Client: What chemical problem does this site pose?

Consultant: It sets an acidic helix face beside hydrophobic side chains and exposed loop backbone, so a binder must accommodate charge and nonpolar surface together. The target is a DeoR family transcriptional regulator from an Anaerolineae bacterium. All structures and binding changes here are predictions, not measurements.

Client: The target sequence is: MHPEHRHELLLDFLDRFVIAHGRGPTLVELSREFHVSETAIRRDLCVLRDSGCVTWLPHTPYTLRVV

The starting antibody Fv is: VH: EVQLVESGGGLVQPGGSLRLSCAASGFKFLYERMHWVRQAPGKGLEWVSAINPGSSRTYYADSVKGRFTISRDNSKNTLYLQMNSLRAEDTAVYYCARAGVNLETNRLYIDVWGQGTLVTVSS VL: DIQMTQSPSSLSASVGDRVTITCQASQDIDGALNWYQQKPGKAPKLLIYDADKLHTGVPSRFSGSGSGTDFTFTISSLQPEDIATYYCQQSYSYPSTFGQGTKVEIK

In silico complex, binder last:
């Protein structure tokens, strides 16, 4: 799956996940959902954060969310 | 060259519907916040609606809430505004707009504007 | 909703004059205030963002200041090409809101 297409899917998934679970997903949960490594997910999230699309609190689990 | 080109404006009767389109080029549309801003003839600017990257969240001015729907098709680099139950006070030039973000402050500003498309709501 | 009040609604000045426009927010918006220029028949153009930051390519005669509720936009030396209507905009919260505009003319 092309990274830009996965970025679009990530944004939609993150918002739905937070609504459904009351928390942000973990890297492991995202890695399983999208069938890519945690390293690839981390790289995706950094691009999305640097673009102003997502945020999280450092060292604080479950805080990943769409901005 | 960054460009936003609106289309779909025209004359419509009160209570009617119209869909505006905005074709975006020269930037990565997926990652950008997009807005609609309108200006009635001879009047000031009025913010109408916004949509976040990836279509995750939408926002509306109270004057249009429940009647207008902002959407985007990221595969076509296109922003939309579906306008239903149109009223005479919706008569305006409608601008497509891209909001930039200052990553240091997370504050938004509109850095690219289209040329506008005129919507006239009249009997 | 946050109301933005601009003053004055219009002004006339001579080339070379210092021009000052103010914008007041109905509540504290920190520094989330932008300034736009609109020439007749044209789309608006960003001049100042985050109250005091000059947008790329904008001449240095344009400046902004303020925080909280009171903001000022200044043209240090008015030029003929600065004839336009100027708008402030708060981007602190949705719905975003604009001031009513200030029309600037040359005497």
């Amino acid at each position: 799956m092309h990274p830009e297409h996965r970025h679009e899917l990530l944004l939609d998934f993150l918002d739905r996940f937070v609504i459904a679970h009351g928390r942000g997903p973990t890297l492991v949960e995202l890695s399983r959902e999208f069938h890519v490594s945690e390293t690839a997910i981390r790289r995706d999230l950094c691009v999305l954060r640097d673009s102003g699309c997502v945020t999280w609190l450092p060292h604080t689990p479950y805080t990943l969310r769409v901005v | 060259e960054v460009q936003l080109v609106e289309s779909g404006g025209g004359l419509v009767q009160p209570g009617g519907s119209l869909r505006l389109s905005c074709a975006a080029s020269g930037f990565k549309f997926l990652y950008e916040r997009m807005h609609w801003v309108r200006q009635a003839p001879g009047k000031g600017l009025e913010w109408v609606s916004a949509i976040n990257p990836g279509s995750s969240r939408t926002y509306y001015a109270d004057s249009v809430k429940g009647r207008f729907t902002i959407s985007r098709d990221n595969s076509k680099n296109t922003l939309y505004l579906q306008m239903n139950s149109l009223r005479a006070e919706d008569t305006a030039v409608y601008y497509c707009a891209r909001a930039g973000v200052n990553l240091e402050t997370n504050r938004l500003y509109i850095d690219v504007w289209g040329q506008g498309t005129l919507v006239t709501v009249s009997s | 909703d946050i109301q933005m009040t601009q003053s004055p609604s219009s002004l006339s000045a001579s080339v070379g004059d210092r021009v000052t426009i103010t914008c007041q927010a109905s509540q504290d918006i920190d520094g989330a205030l932008n300034w736009y220029q609109q020439k007749p028949g044209k789309a608006p153009k960003l001049l100042i963002y985050d109250a005091d930051k000059l947008h790329t390519g904008v001449p240095s005669r344009f400046s902004g200041s303020g925080s909280g509720t009171d903001f000022t936009f200044t043209i240090s030396s008015l030029q003929p090409e600065d004839i336009a209507t100027y708008y402030c905009q708060q981007s602190y919260s949705y719905p975003s809101t604009f001031g009513q505009g200030t029309k600037v003319e040359i005497k």

Consultant: H: and L: mark the heavy and light chains, each numbered sequentially; unprefixed residues are the target's. Initially, H:K28 and H:R57 form salt bridges with E4 and D15, H:Y31 lies against H7, and H:R33 hydrogen-bonds to the G52 backbone.

Client: How does H:G54L with H:S56D, in CDR-H2, fare?

Consultant: It underperforms the start in silico. H:G54 grazed L11 and H:S56 rested against D15; the new design has no reliable placement. Leucine may crowd the helix, or aspartate repel its acids.

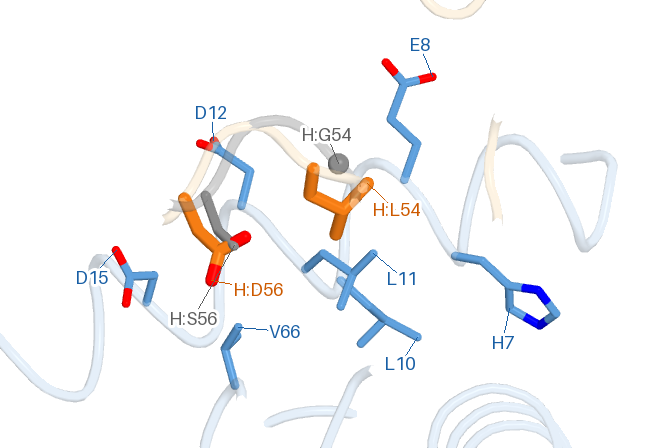
H:G54L and H:S56D are overlaid on the earlier pose near L11, D12 and D15, with old side chains gray, new ones orange and target residues blue. Dashes in these pictures mark polar contacts in a single prediction; the discussion ignores those that don't recur across predictions.

Client: What about H:L30D with H:R57S?

Consultant: Predicted binding is weaker. H:L30, in CDR-H1, lay against E8, and H:R57, in CDR-H2, paired with D15. The new pose is uncertain. An acid beside E8 could be repulsive, but neither mutation is isolated.

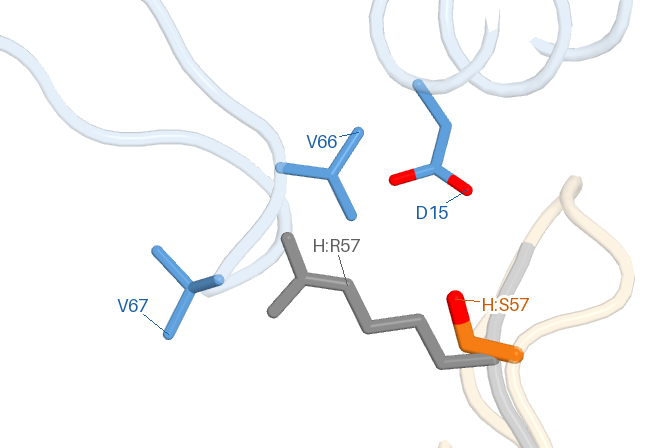
H:R57S is overlaid on the earlier pose beside D15, V66 and V67.

Client: And H:L30Y with H:Y31N?

Consultant: The pair is computed to be unfavorable, with no dependable pose. H:L30 touched E8, while H:Y31 hydrogen-bonded to H7 and nestled against H7, L48, S51 and C53. Asparagine probably cannot span that patch, though the new tyrosine may also contribute.

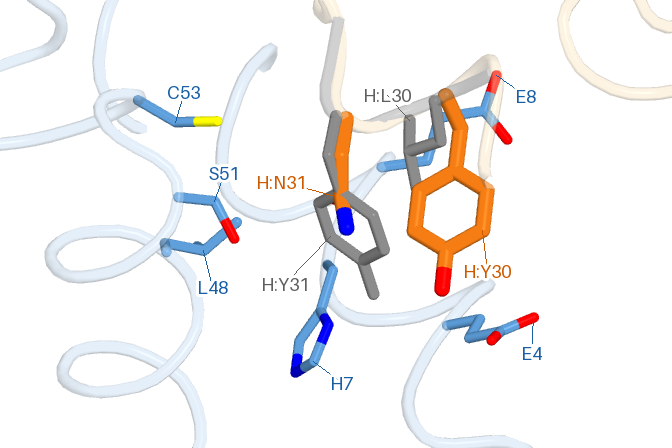
H:L30Y and H:Y31N are overlaid on the earlier pose near H7, E8, L48 and C53.

Client: What does H:L30F with H:S56H do?

Consultant: Predicted binding is about the same, so the start remains the working design. Phenylalanine extends the contact from E8 to E4, H7 and L11, while histidine leaves D15 and only brushes E8. Possibly offsetting the gain, the H:K28 salt bridge, H:Y31 packing on H7 and the framework H:N74 hydrogen bond to E8 disappear.

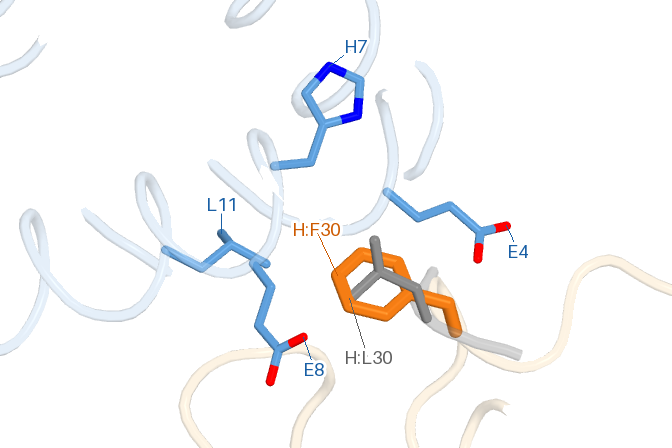
H:L30F is shown with E4, H7, E8 and L11.

Client: How about H:N106L, in CDR-H3?

Consultant: It outperforms the start in silico and becomes the working design. Asparagine made no lasting contact, whereas leucine settles against T55 and V67. Covering their methyl groups with a nonpolar side chain plausibly explains the gain.

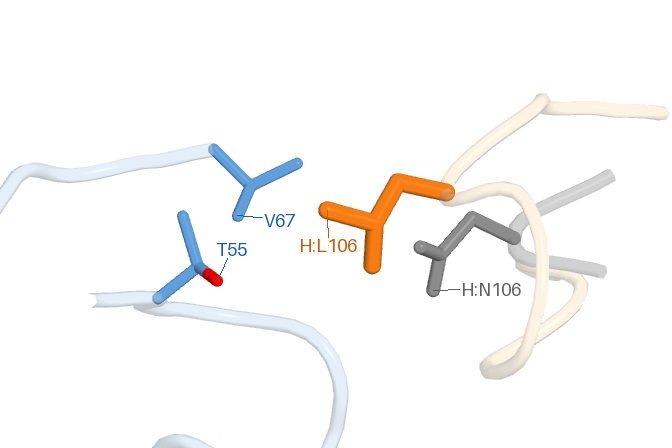
H:N106L is shown with T55 and V67.

Client: What happens with H:R33P, in CDR-H1?

Consultant: Predicted binding is much weaker. Arginine hydrogen-bonded to the backbone of G52 and V67; with proline, the complex cannot be placed reliably. Proline lacks those donors and also constrains the antibody backbone, which may distort the loop.

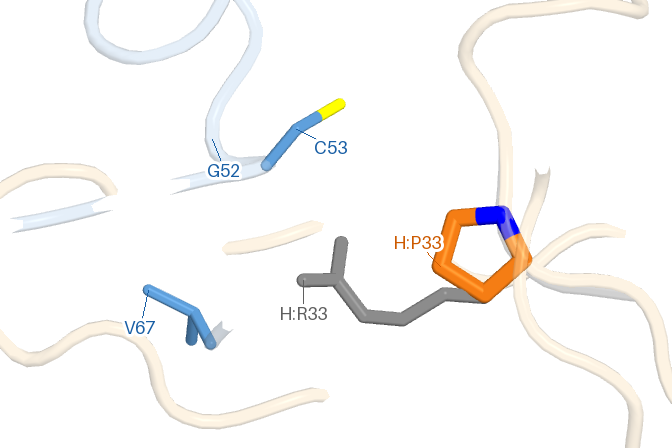
H:R33P is overlaid on the earlier pose near G52, C53 and V67.

Client: And H:R57N?

Consultant: This is computed to be favorable and joins the working design. Asparagine gives up the D15 salt bridge but still lies against D15 and reaches I19. H:S56 shifts its hydrogen bond from D15 to D12 and H:N52 meets V66, although H:Y31 slips off S51. The shorter side chain may let CDR-H2 seat better.

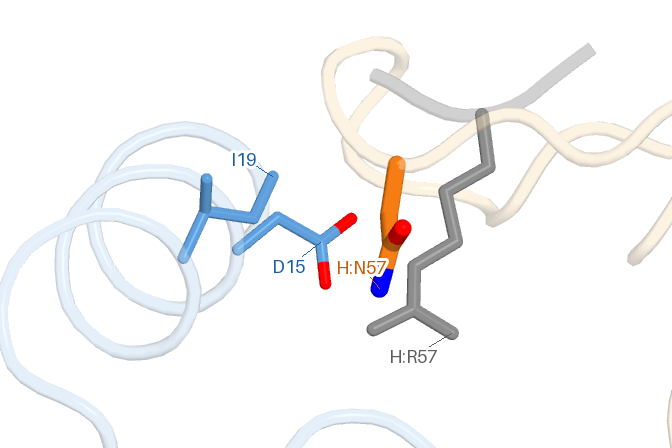
H:R57N is shown with D15 and I19.

Client: What of H:R33H with H:N52K?

Consultant: Predicted binding is stronger, and both are carried forward. Histidine only skims G52 and V67, losing arginine's hydrogen bonds. Lysine, in CDR-H2, drops asparagine's bond to D15, keeps V66, and adds packing and a backbone hydrogen bond at V67. The H:S55 backbone now bonds to D12, H:P53 meets C53 and H:Y31 regains S51, while H:V101 loosens from G52. Lysine may take over arginine's role at V67, but the credit belongs to the pair.

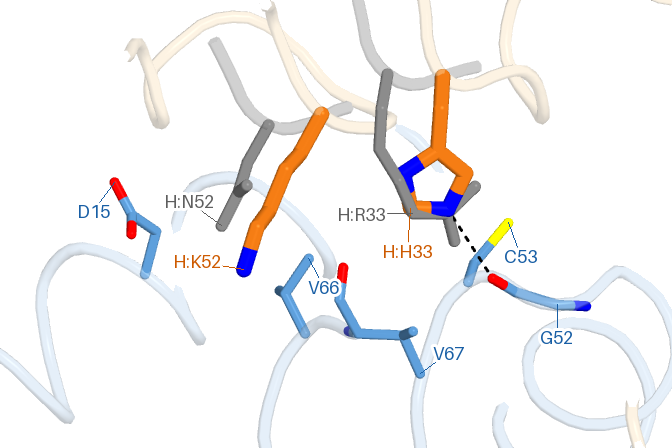
H:N52K and H:R33H are shown with D15, G52, V66 and V67.

Client: How does H:Y31K compare?

Consultant: It underperforms the working design in silico by a wide margin. Lysine keeps S51 and C53 but loses L48 and both the packing and hydrogen bond at H7. A flexible, charged chain seems a poor substitute for a broad ring here.

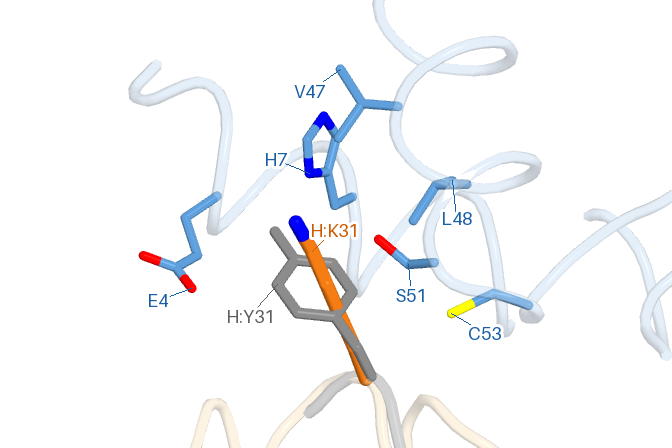
H:Y31K is shown with H7, L48, S51 and C53.

Client: And H:V101N, in CDR-H3?

Consultant: It is computed to be strongly unfavorable. Valine lightly touched G52, and asparagine gains a hydrogen bond to that backbone, so the contacts do not explain the loss. Stripping water from the amide might cost more than the bond returns.

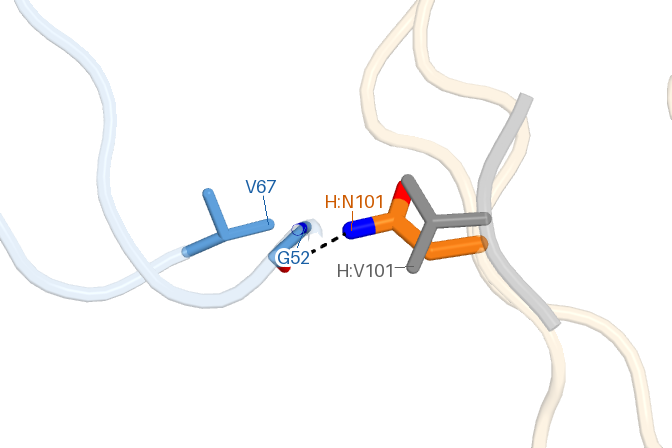
H:V101N is shown with G52 and V67.

Client: What does H:Y31E do?

Consultant: Predicted binding is far weaker. Glutamate hydrogen-bonds to S51 and touches C53 but abandons H7 and L48. H:P53 gains L11, yet H:K28 and H:L30 lose E4, and H:S56 loses D12. With either charge faring badly, the missing aromatic ring is the likely common cause.

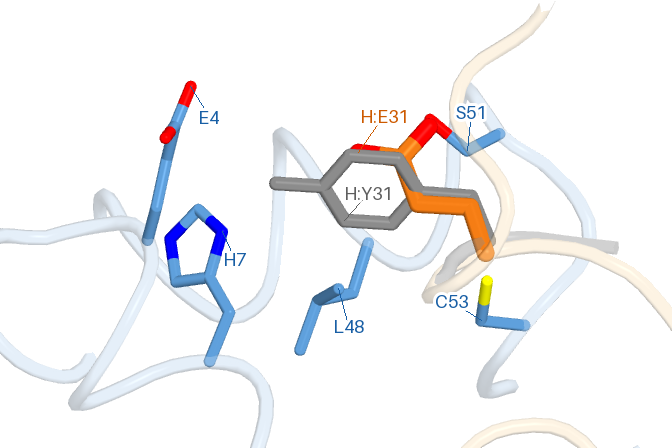
H:Y31E is shown with H7, L48, S51 and C53.

Client: How does H:L30F with H:S56H behave on the present working design?

Consultant: Here it underperforms heavily in silico. Phenylalanine keeps E8 and trades E4 for H7 and L11; histidine retains serine's hydrogen bond to D12 and adds packing there. H:V101 and H:L103 gain contact with G52 and D50, but H:Y31 again stops packing on H7. The new ring may compete with that tyrosine, though this also happened when the pair was neutral, so the contacts leave the size of the drop unexplained.

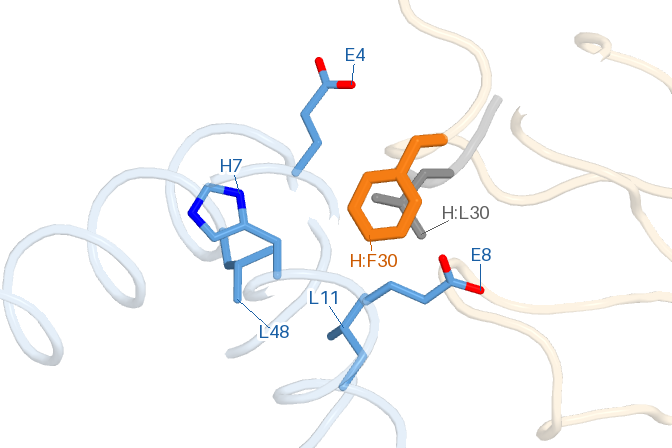
H:L30F is shown with E4, H7, E8 and L11.

Client: What about H:K52W?

Consultant: The mutation is computed to be very unfavorable. Tryptophan still covers V66 and V67 but lacks lysine's hydrogen bond to the V67 backbone. That suggests the position benefits from a flexible donor, and nonpolar contact alone is insufficient.

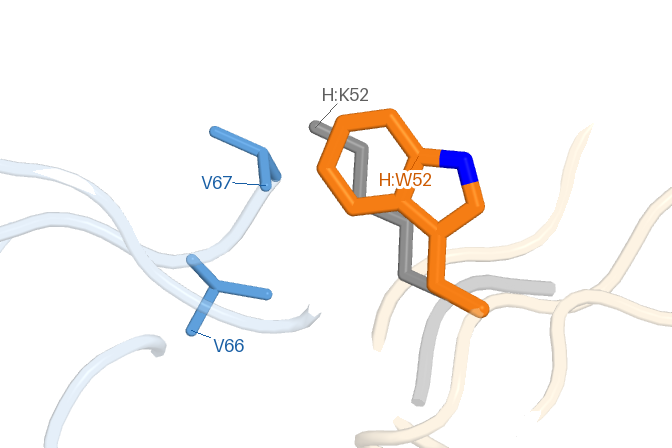
H:K52W is shown with V66 and V67.

Client: And H:L30R with H:P53Y?

Consultant: Predicted binding is much weaker, and no trustworthy pose emerges. H:L30 lay along E4 and E8, and H:P53 against C53. Arginine might seem suited to those acids, but replacing a compact, rigid proline could reshape CDR-H2. Either mutation may be responsible.

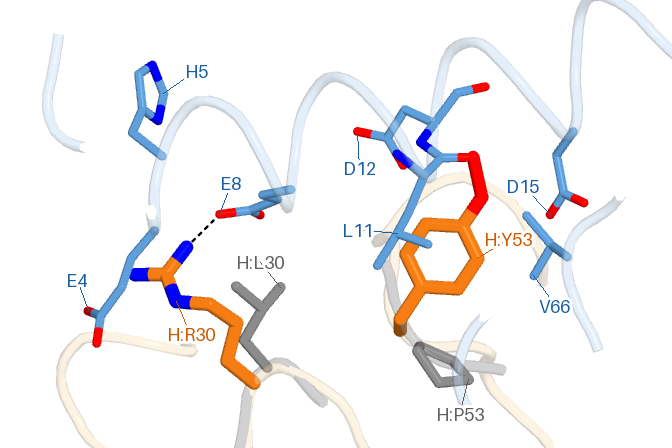
H:L30R and H:P53Y are shown near E4, E8, L11 and D12.

Client: What comes of H:L103F, in CDR-H3?

Consultant: It underperforms sharply in silico. Leucine grazed R49, D50 and G52, whereas phenylalanine presses on S51 and G52. The contacts give no clear reason; the ring may be too bulky for this polar turn.

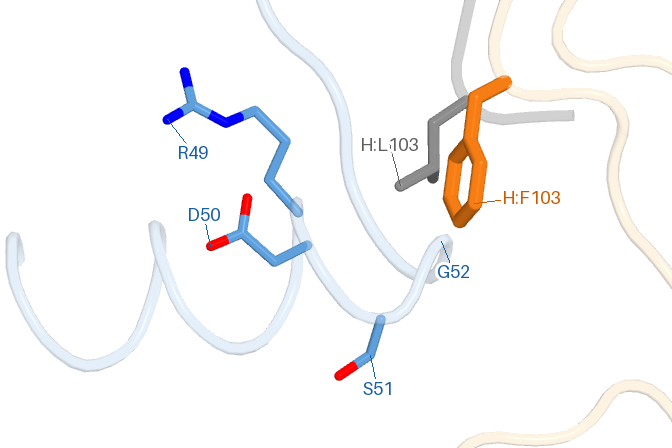
H:L103F is shown with R49, D50, S51 and G52.

Client: And H:G54P?

Consultant: It is computed to be unfavorable. Proline sits against L11 and D12, which glycine only brushed, while H:Y31 gains E4 and H:L103 gains D50. However, H:K52 loses V66, H:P53 loses C53, and the H:S55 backbone bond to D12 breaks. Glycine's small size or flexibility probably helps this loop fit.

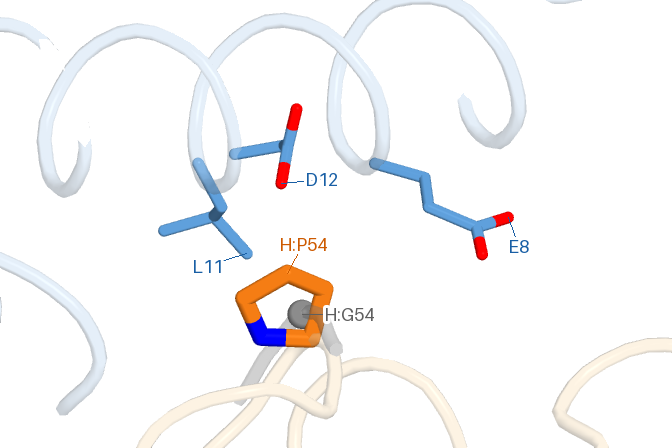
H:G54P is shown with E8, L11 and D12.

Client: Which design is best overall?

Consultant: The one combining H:N106L, H:R57N, H:R33H and H:N52K. Its predicted binding is far stronger than the start's, with moderate confidence in the interface.

Its sequence is: VH: EVQLVESGGGLVQPGGSLRLSCAASGFKFLYEHMHWVRQAPGKGLEWVSAIKPGSSNTYYADSVKGRFTISRDNSKNTLYLQMNSLRAEDTAVYYCARAGVNLETLRLYIDVWGQGTLVTVSS VL: DIQMTQSPSSLSASVGDRVTITCQASQDIDGALNWYQQKPGKAPKLLIYDADKLHTGVPSRFSGSGSGTDFTFTISSLQPEDIATYYCQQSYSYPSTFGQGTKVEIK

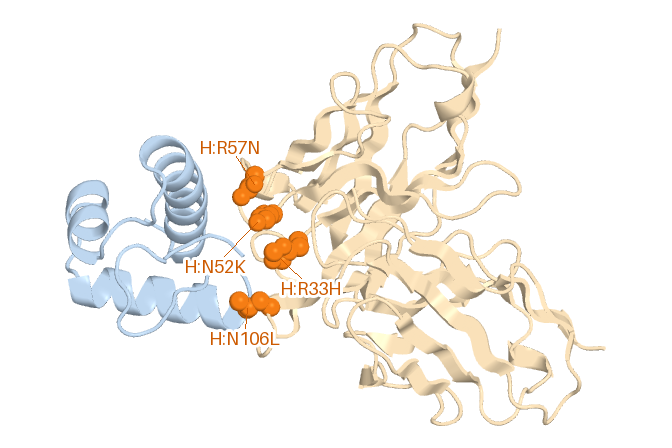
The final complex shows the target in pale blue, the binder in pale orange and the changed side chains as orange spheres.

Client: What does this target want from a binder?

Consultant: The predictions favor an aromatic tyrosine at H:31 against H7, L48, S51 and C53, a nonpolar leucine at H:106 over T55 and V67, and a flexible lysine at H:52 bonding to the V67 backbone, alongside H:H33. On the acidic helix, the favored design has H:K28 pairing with E4, H:L30 lying along E4 and E8, and neutral hydrogen bonds from H:N74 to E8, the H:S55 backbone and H:S56 to D12, and H:N57 to D15. H:P53 rests on C53 beside a small H:G54.

The predictions disfavor charge at H:31, proline at H:33 or H:54, the tested aromatics at H:52 and H:103, and asparagine at H:101. Evidence at H:30, H:53 and H:56 comes only from paired mutations. An added contact is not expected to help by itself, so check what the neighboring residues give up.